Q: The target is the curli assembly protein CsgC: MHTLLLLAALSNQITFTTTQQGDIYTVIPQVTLNEPCVCQVQILSVRDGVGGQSHTQQKQTLSLPANQPIELSRLSVNISSEDSVKIIVTVSDGQSLHLSQQWPPSAQ

The starting antibody Fv, numbered sequentially along each chain, is: VH: QVQLVQSGAEVKKPGASVKVSCKASGYIFILYYINWVRQAPGQGLEWMGDIDPLSGITQYDKKFQGRVTMTRDTSISTAYMELSRLRSDDTAVYYCARSRPFGPGGRSFNVWGQGTTVTVSS VL: DIQMTQSPSFLSASVGDRVTITCRASQGISKNLAWYQQKPEKAPKRLIYAADKLTSGVPSRFSGSGSGTEFTLTISSLQPEDFATYYCQQYNSFPLTFGQGTKLEIK

Backbone model:
Amino acid sequence: MHTLLLLAALSNQITFTTTQQGDIYTVIPQVTLNEPCVCQVQILSVRDGVGGQSHTQQKQTLSLPANQPIELSRLSVNISSEDSVKIIVTVSDGQSLHLSQQWPPSAQ
Amino acid sequence: QVQLVQSGAEVKKPGASVKVSCKASGYIFILYYINWVRQAPGQGLEWMGDIDPLSGITQYDKKFQGRVTMTRDTSISTAYMELSRLRSDDTAVYYCARSRPFGPGGRSFNVWGQGTTVTVSS
Amino acid sequence: DIQMTQSPSFLSASVGDRVTITCRASQGISKNLAWYQQKPEKAPKRLIYAADKLTSGVPSRFSGSGSGTEFTLTISSLQPEDFATYYCQQYNSFPLTFGQGTKLEIK
């Protein structure tokens, strides 16, 4: 048995786990790295809706291990019929590593 | 107020290309897809493809794959559709339309541009 | 591709009539269906989304129903401004597809 981490030797990637209850979505960004990183993690949430527009931003420096998915945050968003939301996650070491991903992912 | 404003009418010869613009206002441009839909004279509506303005990722109906290119410039909240190797049956009104990436109403279109007439004649 | 077939293609009616237009999908699309009204030389306007939900600002004489493969748009009491062409559209899967349209004319 090999772990998925060994098979995934592996592109560095940002992924999302999403669950929904009614109009409330729980979004959990995760990162998998092929080498350890002391990285800046930025999470930007952008909303447009009947209540107006909003931006929220979180930045933190994390010591991230390699070869396993690491949960970066847990976000609860309310998406009603008149709202749209995107969450943009970046992970960077200030050098050669720069990952960026959006939620919801682009359809394709 | 949310609106999409398109560039003006075009007259083209067969074999040429056309590029139609669609400027968005009144909402955060990167949060919604821009779709392109055309309507030949006396005919119904035909979806051509879409673009996610945040990522720039596109998808096209297979009928237009290889001839259509959809792009955007987020700094001016504008989407573009370019159709190449025009032929007479490309004569139509071309619409841009906004859809949500997620949630109620899905990929239906509540906001439409005014349309751009493209005439292809020899 | 999911084909959308509207019936009838043409409909003649009087002000005050109850009008019904149907739309059939070639595969199940759940409730992922919208209805549009289009007047000559104008962009389409969405009336209904999710098969039965009224778009904000649309008069309550418009209603939708259906799920799966068969869907209905109803105008309960036809008004002079309702003479137009009506389209259904599925958004269950790509490519997004429209019905061929139903032209509603004054009798």

A: Every structure and binding outcome discussed here is computed rather than measured.

Q: In the first step, would one anticipate weaker binding from heavy L54V?

A: Yes, far weaker binding is anticipated. Heavy L54, in CDR-H2, rests against target K86, I88 and Q102. Valine may be too short to reach them, but the variant's modelled position is too uncertain to confirm that. The starting design remains the parent, the best design so far, on which each step builds.

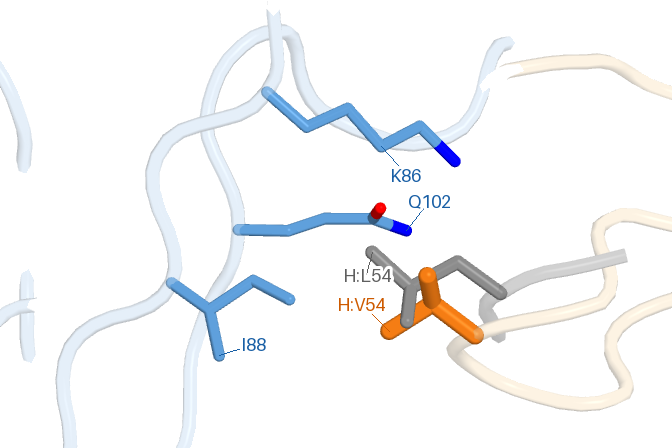
Heavy L54V beside target K86, I88 and Q102, with the old side chain gray, the new one orange and target residues blue. In every panel, a dashed line is a polar contact in that particular model; the text goes by what most predictions agree on, which may be fewer bonds.

Q: Before I put heavy Y33F on the order sheet, does it hurt binding?

A: Yes, predicted binding suffers, so tyrosine stays. In CDR-H1, it touches target A107 and hydrogen-bonds to that residue's backbone. Phenylalanine lies against target S106 and A107 but lacks the hydroxyl for that bond, which probably explains the loss.

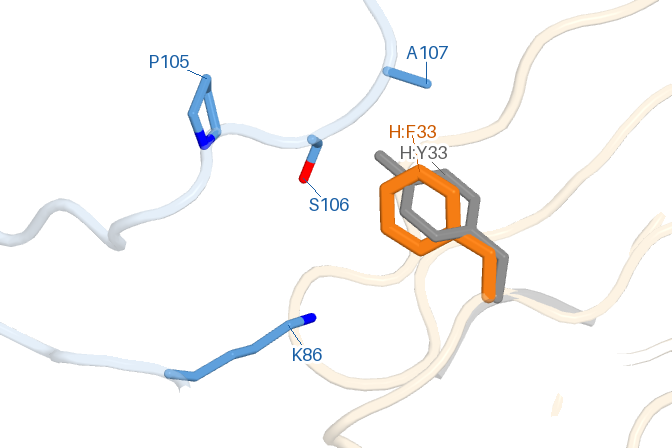
Heavy Y33F with target K86, P105, S106 and A107.

Q: How would you describe the impact of heavy F102V?

A: Positive, by prediction, and this variant becomes the parent. Both side chains at this CDR-H3 position meet target Y25, W103 and P104. The contacts alone don't explain the gain, though a smaller aliphatic group may fit among those rings more comfortably than another ring does.

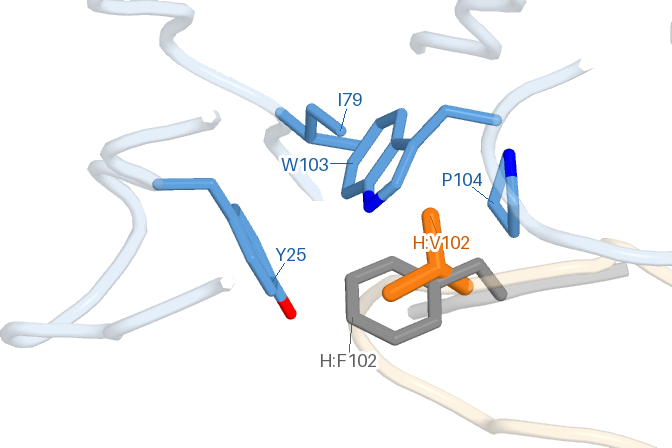
Heavy F102V with target Y25, I79, W103 and P104.

Q: My colleague thinks heavy R107G binds more poorly than the parent. Is that true?

A: No, it is predicted to bind more strongly, and it is carried forward. This CDR-H3 arginine only grazes target A107, and glycine makes no lasting contact. Elsewhere, heavy R100 now reaches target S84, and light Y49 settles against target S81. Removing a bulky, charged side chain may let its surroundings sit closer to the target.

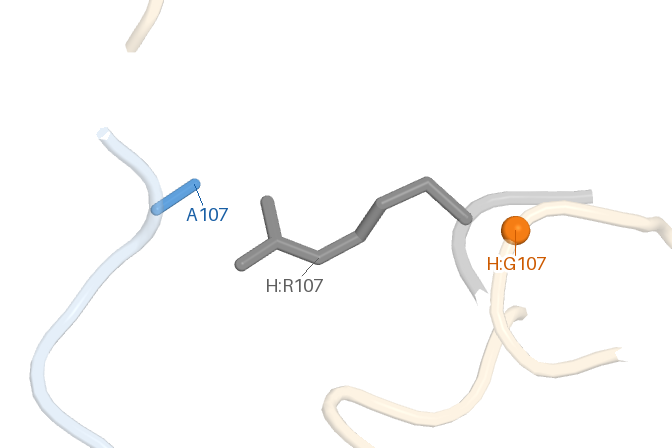
Heavy R107G with target A107.

Q: Would heavy F109M likely compromise the binder's hold?

A: Unlikely; the modelled hold stays about the same. Neither phenylalanine nor methionine consistently touches the target from this part of CDR-H3, and one hydrophobic residue seems able to stand in for the other. The parent is unchanged.

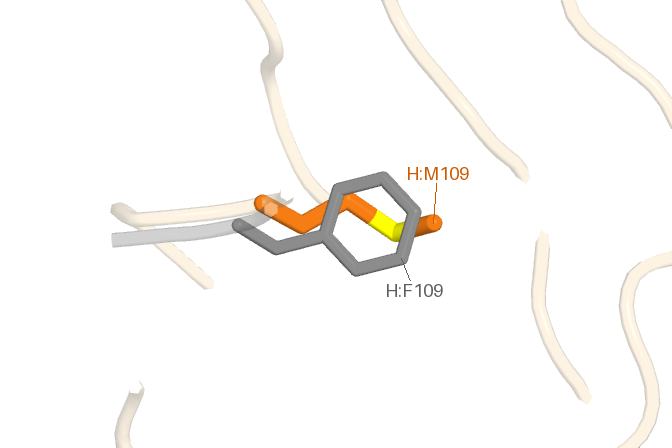
Heavy F109M, with no target residue near enough to draw.

Q: Is complex formation favoured or disfavoured by light N92Y?

A: Neither, according to the prediction. This CDR-L3 position makes no persistent target contact as asparagine or as tyrosine, so the added ring apparently has nothing to engage. The mutation is not kept.

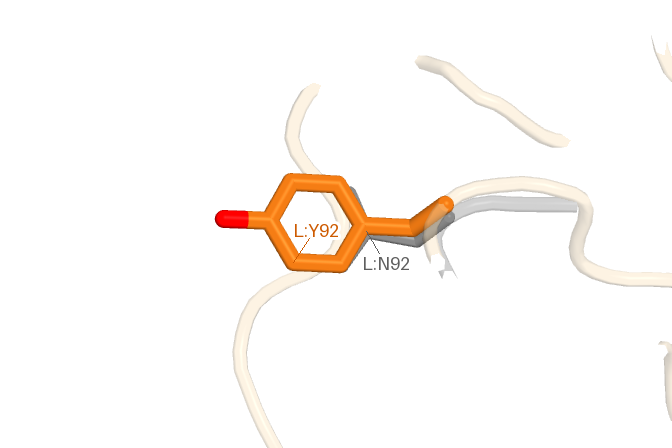
Light N92Y, with no target residue near enough to draw.

Q: Would one expect heavy S55Y together with light Y49N to bind less well than the parent?

A: Yes, weaker binding is expected, and both are dropped. In CDR-H2, heavy S55 hydrogen-bonds to target S106, whereas tyrosine bonds to target S100 and leans on target Q101 and Q102. Light Y49, a framework residue, touches and hydrogen-bonds to target S81, and the shorter asparagine gives that up. Heavy L54 also loses its contact with target K86, although heavy Y32 gains a bond to the backbone of target D48. Either mutation, or both, could be responsible.

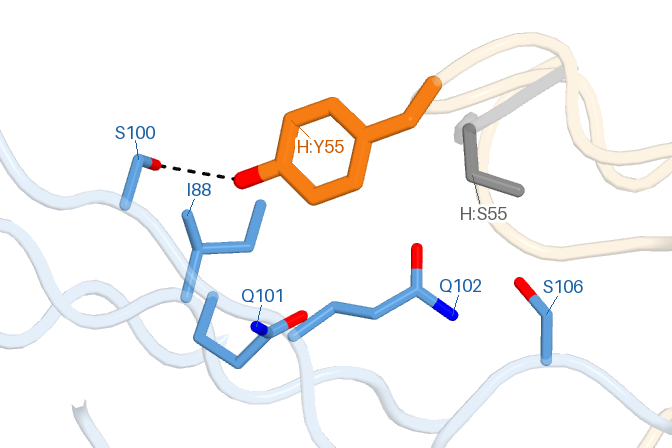
Heavy S55Y with target I88, S100, Q101, Q102 and S106.

Q: Before I order heavy G103P, tell me: does it hurt binding?

A: No, it is computed to be essentially neutral, and the parent stands. This CDR-H3 glycine just brushes target Y25 and I79. With proline, a backbone hydrogen bond links the position to target Y25, but heavy R100 loses touch with target S84, as does heavy P104 with target S80. The gain and losses may cancel.

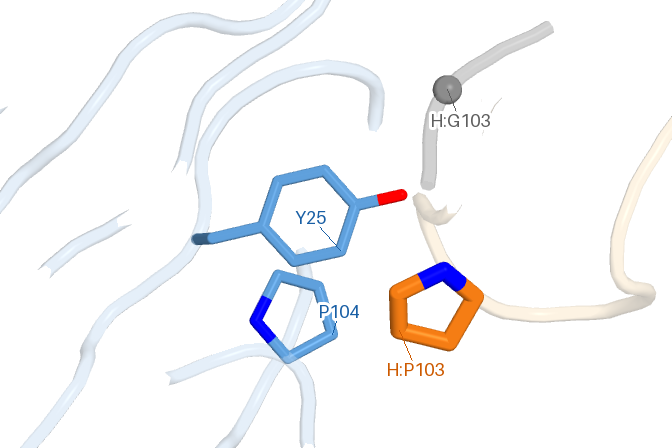
Heavy G103P with target Y25 and P104, the old binder laid onto the new pose.

Q: What impact do heavy L54G and heavy I57V have together?

A: A strongly negative one in the prediction, so neither is kept. Both lie in CDR-H2. Glycine trades leucine's packing against target K86, I88 and Q102 for a glancing contact with K86, while heavy position 57 touches target S106 either way. Losing leucine is the likelier cause, given heavy L54V, but this step doesn't separate the two.

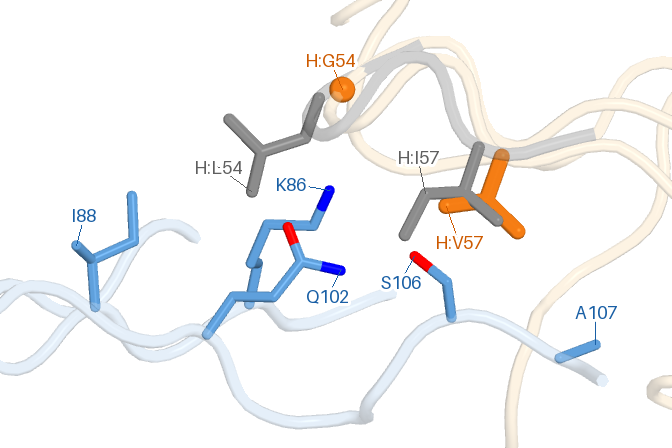
Heavy L54G and I57V with target K86, I88, Q102, S106 and A107.

Q: My colleague suspects that heavy V102I with heavy G106A weakens binding. What is your opinion?

A: The pair is predicted to strengthen it, and this variant becomes the parent. Heavy V102 sits against target I79, W103 and P104 in the previous parent, while isoleucine meets target Y25, W103 and P104. Heavy position 106, also in CDR-H3, has no stable contact before or after, and heavy R100 lets go of target S84. Isoleucine may fill the hydrophobic patch better, or alanine may steady the loop; neither can be credited alone.

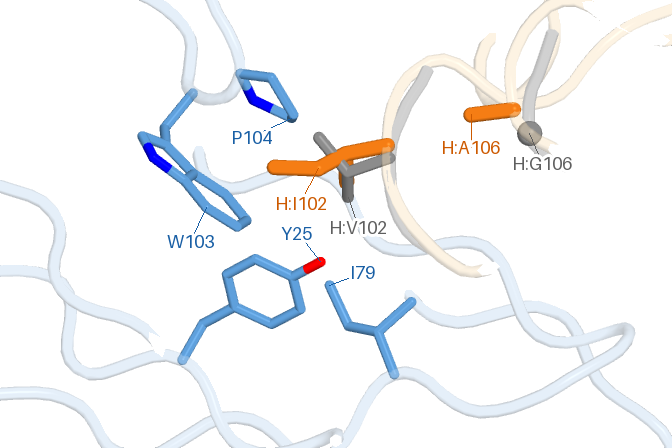
Heavy V102I and G106A with target Y25, I79, W103 and P104.

Q: Is heavy Y32R likely to loosen the hold on the target?

A: No, the predicted hold is much the same, and tyrosine stays. It lies against target D48 and S84 from CDR-H1. Arginine still touches target S84 and adds a salt bridge to target D48, plus hydrogen bonds to target S84 and the E82 backbone. Heavy P101 also reaches target K86. However, heavy L31 loses its backbone bond to target S84, and heavy P104 leaves target S80. Those losses, and the cost of stripping water from a charge, may offset the new bonds.

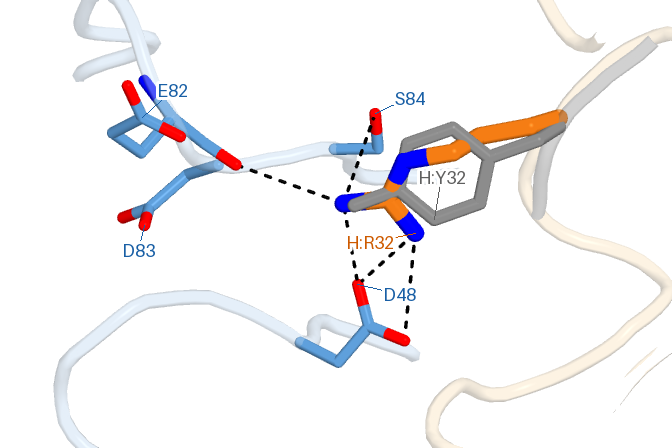
Heavy Y32R with target D48, E82, D83 and S84.

Q: Does heavy G103V favour or disfavour the complex?

A: It is predicted to disfavour it, so glycine remains. Its faint contacts with target Y25 and I79 disappear with valine, and heavy P104 parts from target S80. That last loss also occurs in neutral steps, so the contacts explain little. Since proline is tolerated here, valine's branched shape may suit the turn of the loop poorly.

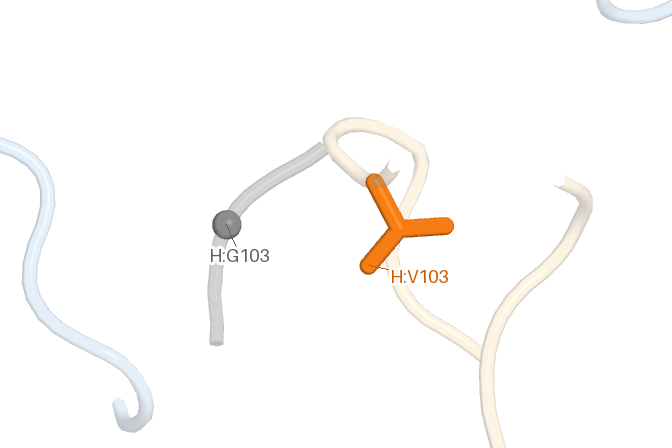
Heavy G103V, the old binder laid onto the new pose, with no target residue near enough to draw.

Q: Would one anticipate poorer binding with heavy L54F?

A: Yes, poorer binding is anticipated, and leucine is retained. Phenylalanine still meets target K86, I88 and Q102, but target K86 loses its salt bridge with heavy D52 and its hydrogen bond with the heavy I30 backbone. New bonds from heavy Y32 to target D48 apparently don't compensate. The larger ring may crowd the lysine away from its partners.

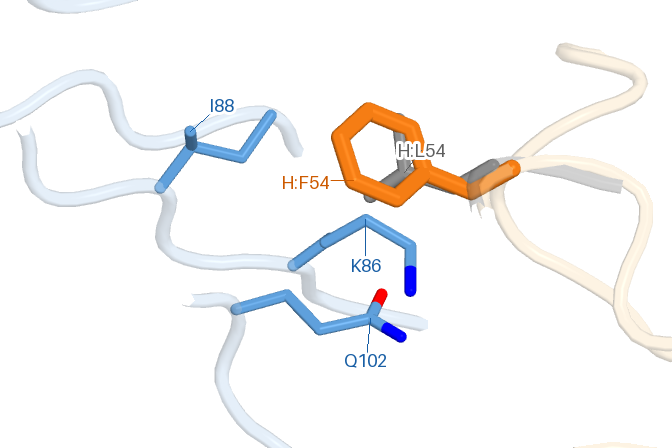
Heavy L54F with target K86, I88 and Q102.

Q: If heavy R100Y goes on the order sheet, does binding suffer?

A: No, the modelled effect is essentially neutral, and the parent stays. This CDR-H3 arginine touches target S81 and hydrogen-bonds to the backbone of target S80, S81 and D83. Tyrosine instead lies along target E82, D83 and S84. Heavy Y32 gains a bond to target D48, heavy P101 reaches target K86 and heavy I102 reaches target I79, while heavy P104 leaves target S80. The new contacts seem to make up for the old.

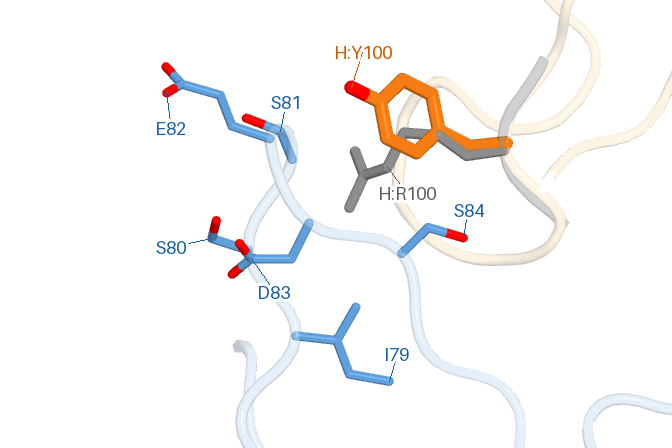
Heavy R100Y with target I79, S80, S81, E82, D83 and S84.

Q: How would you describe the effect of heavy I102L?

A: Negligible, as predicted, so isoleucine is kept. Both residues nestle against target Y25, W103 and P104. They are equal in size, and the patch seems indifferent to where the chain branches.

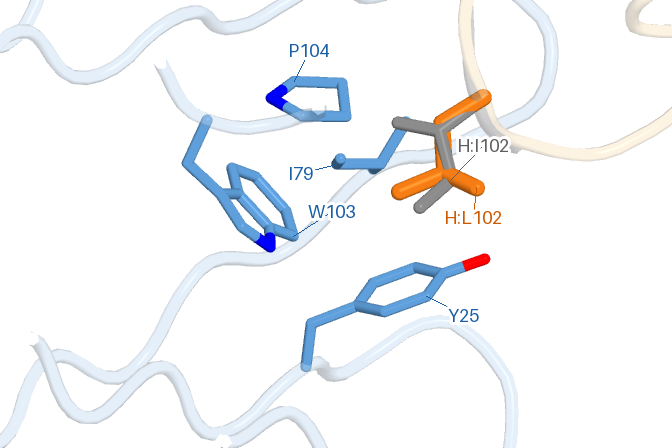
Heavy I102L with target Y25, I79, W103 and P104.

Q: Does heavy P101N with heavy I102F bind more poorly than the parent, as my colleague thinks?

A: Yes, far more poorly in the prediction, and neither is adopted. In CDR-H3, heavy P101 rests on target P104, whereas asparagine hydrogen-bonds to the backbone of target V85. Phenylalanine keeps isoleucine's partners, target Y25, W103 and P104. Heavy L31 gains contact with target V85, and heavy P104 loses target S80. Phenylalanine fares worse than valine in an earlier step, and removing proline may slacken the loop, but their shares of this loss are unknown.

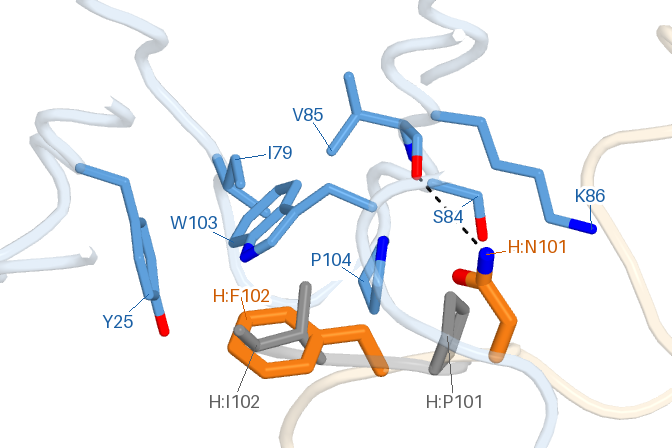
Heavy P101N and I102F with target Y25, I79, S84, V85, K86, W103 and P104.

Q: Which design comes out best overall?

A: The one carrying heavy F102I, G106A and R107G, all in CDR-H3. It is predicted to bind far better than the start, with a confidently modelled interface.

Its sequence is: VH: QVQLVQSGAEVKKPGASVKVSCKASGYIFILYYINWVRQAPGQGLEWMGDIDPLSGITQYDKKFQGRVTMTRDTSISTAYMELSRLRSDDTAVYYCARSRPIGPGAGSFNVWGQGTTVTVSS VL: DIQMTQSPSFLSASVGDRVTITCRASQGISKNLAWYQQKPEKAPKRLIYAADKLTSGVPSRFSGSGSGTEFTLTISSLQPEDFATYYCQQYNSFPLTFGQGTKLEIK

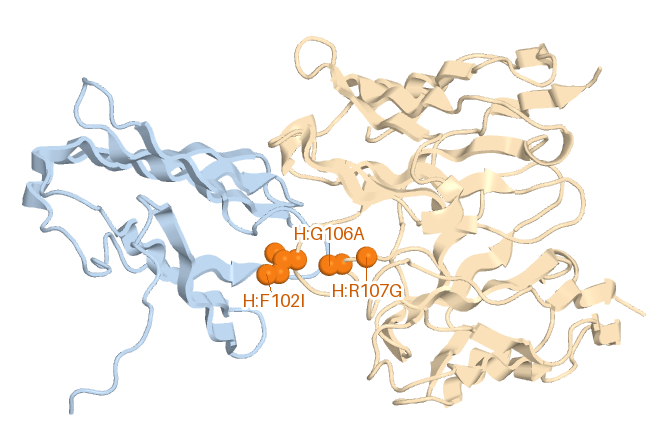
The whole final complex, with the target pale blue, the binder pale orange and side chains that differ from the start as orange spheres.

Q: What does this target want from a binder?

A: The predictions favour an interface carried mainly by the heavy chain, with well-sized aliphatic residues at two patches. Heavy position 54 prefers leucine against target K86, I88 and Q102, beside the salt bridge from heavy D52 to target K86. Heavy position 102 suits isoleucine or leucine against target Y25, W103 and P104, and valine also outdoes phenylalanine there.

Around these, the favoured design keeps the heavy Y33 hydroxyl for the target A107 backbone. Heavy I28 and L31 cover target V46 and D48, though no step tests them. Heavy positions 32 and 100 each accept tyrosine or arginine, so extra polar bonds need not improve predicted binding. Glycine is preferred to arginine at heavy 107, and glycine or proline serves at heavy 103.

The predictions argue against shrinking heavy L54, putting phenylalanine at heavy 33, 54 or 102, and placing valine at heavy 103. Heavy S55, heavy P101 and light Y49 are sensible to keep, although the evidence for each comes only from paired mutations.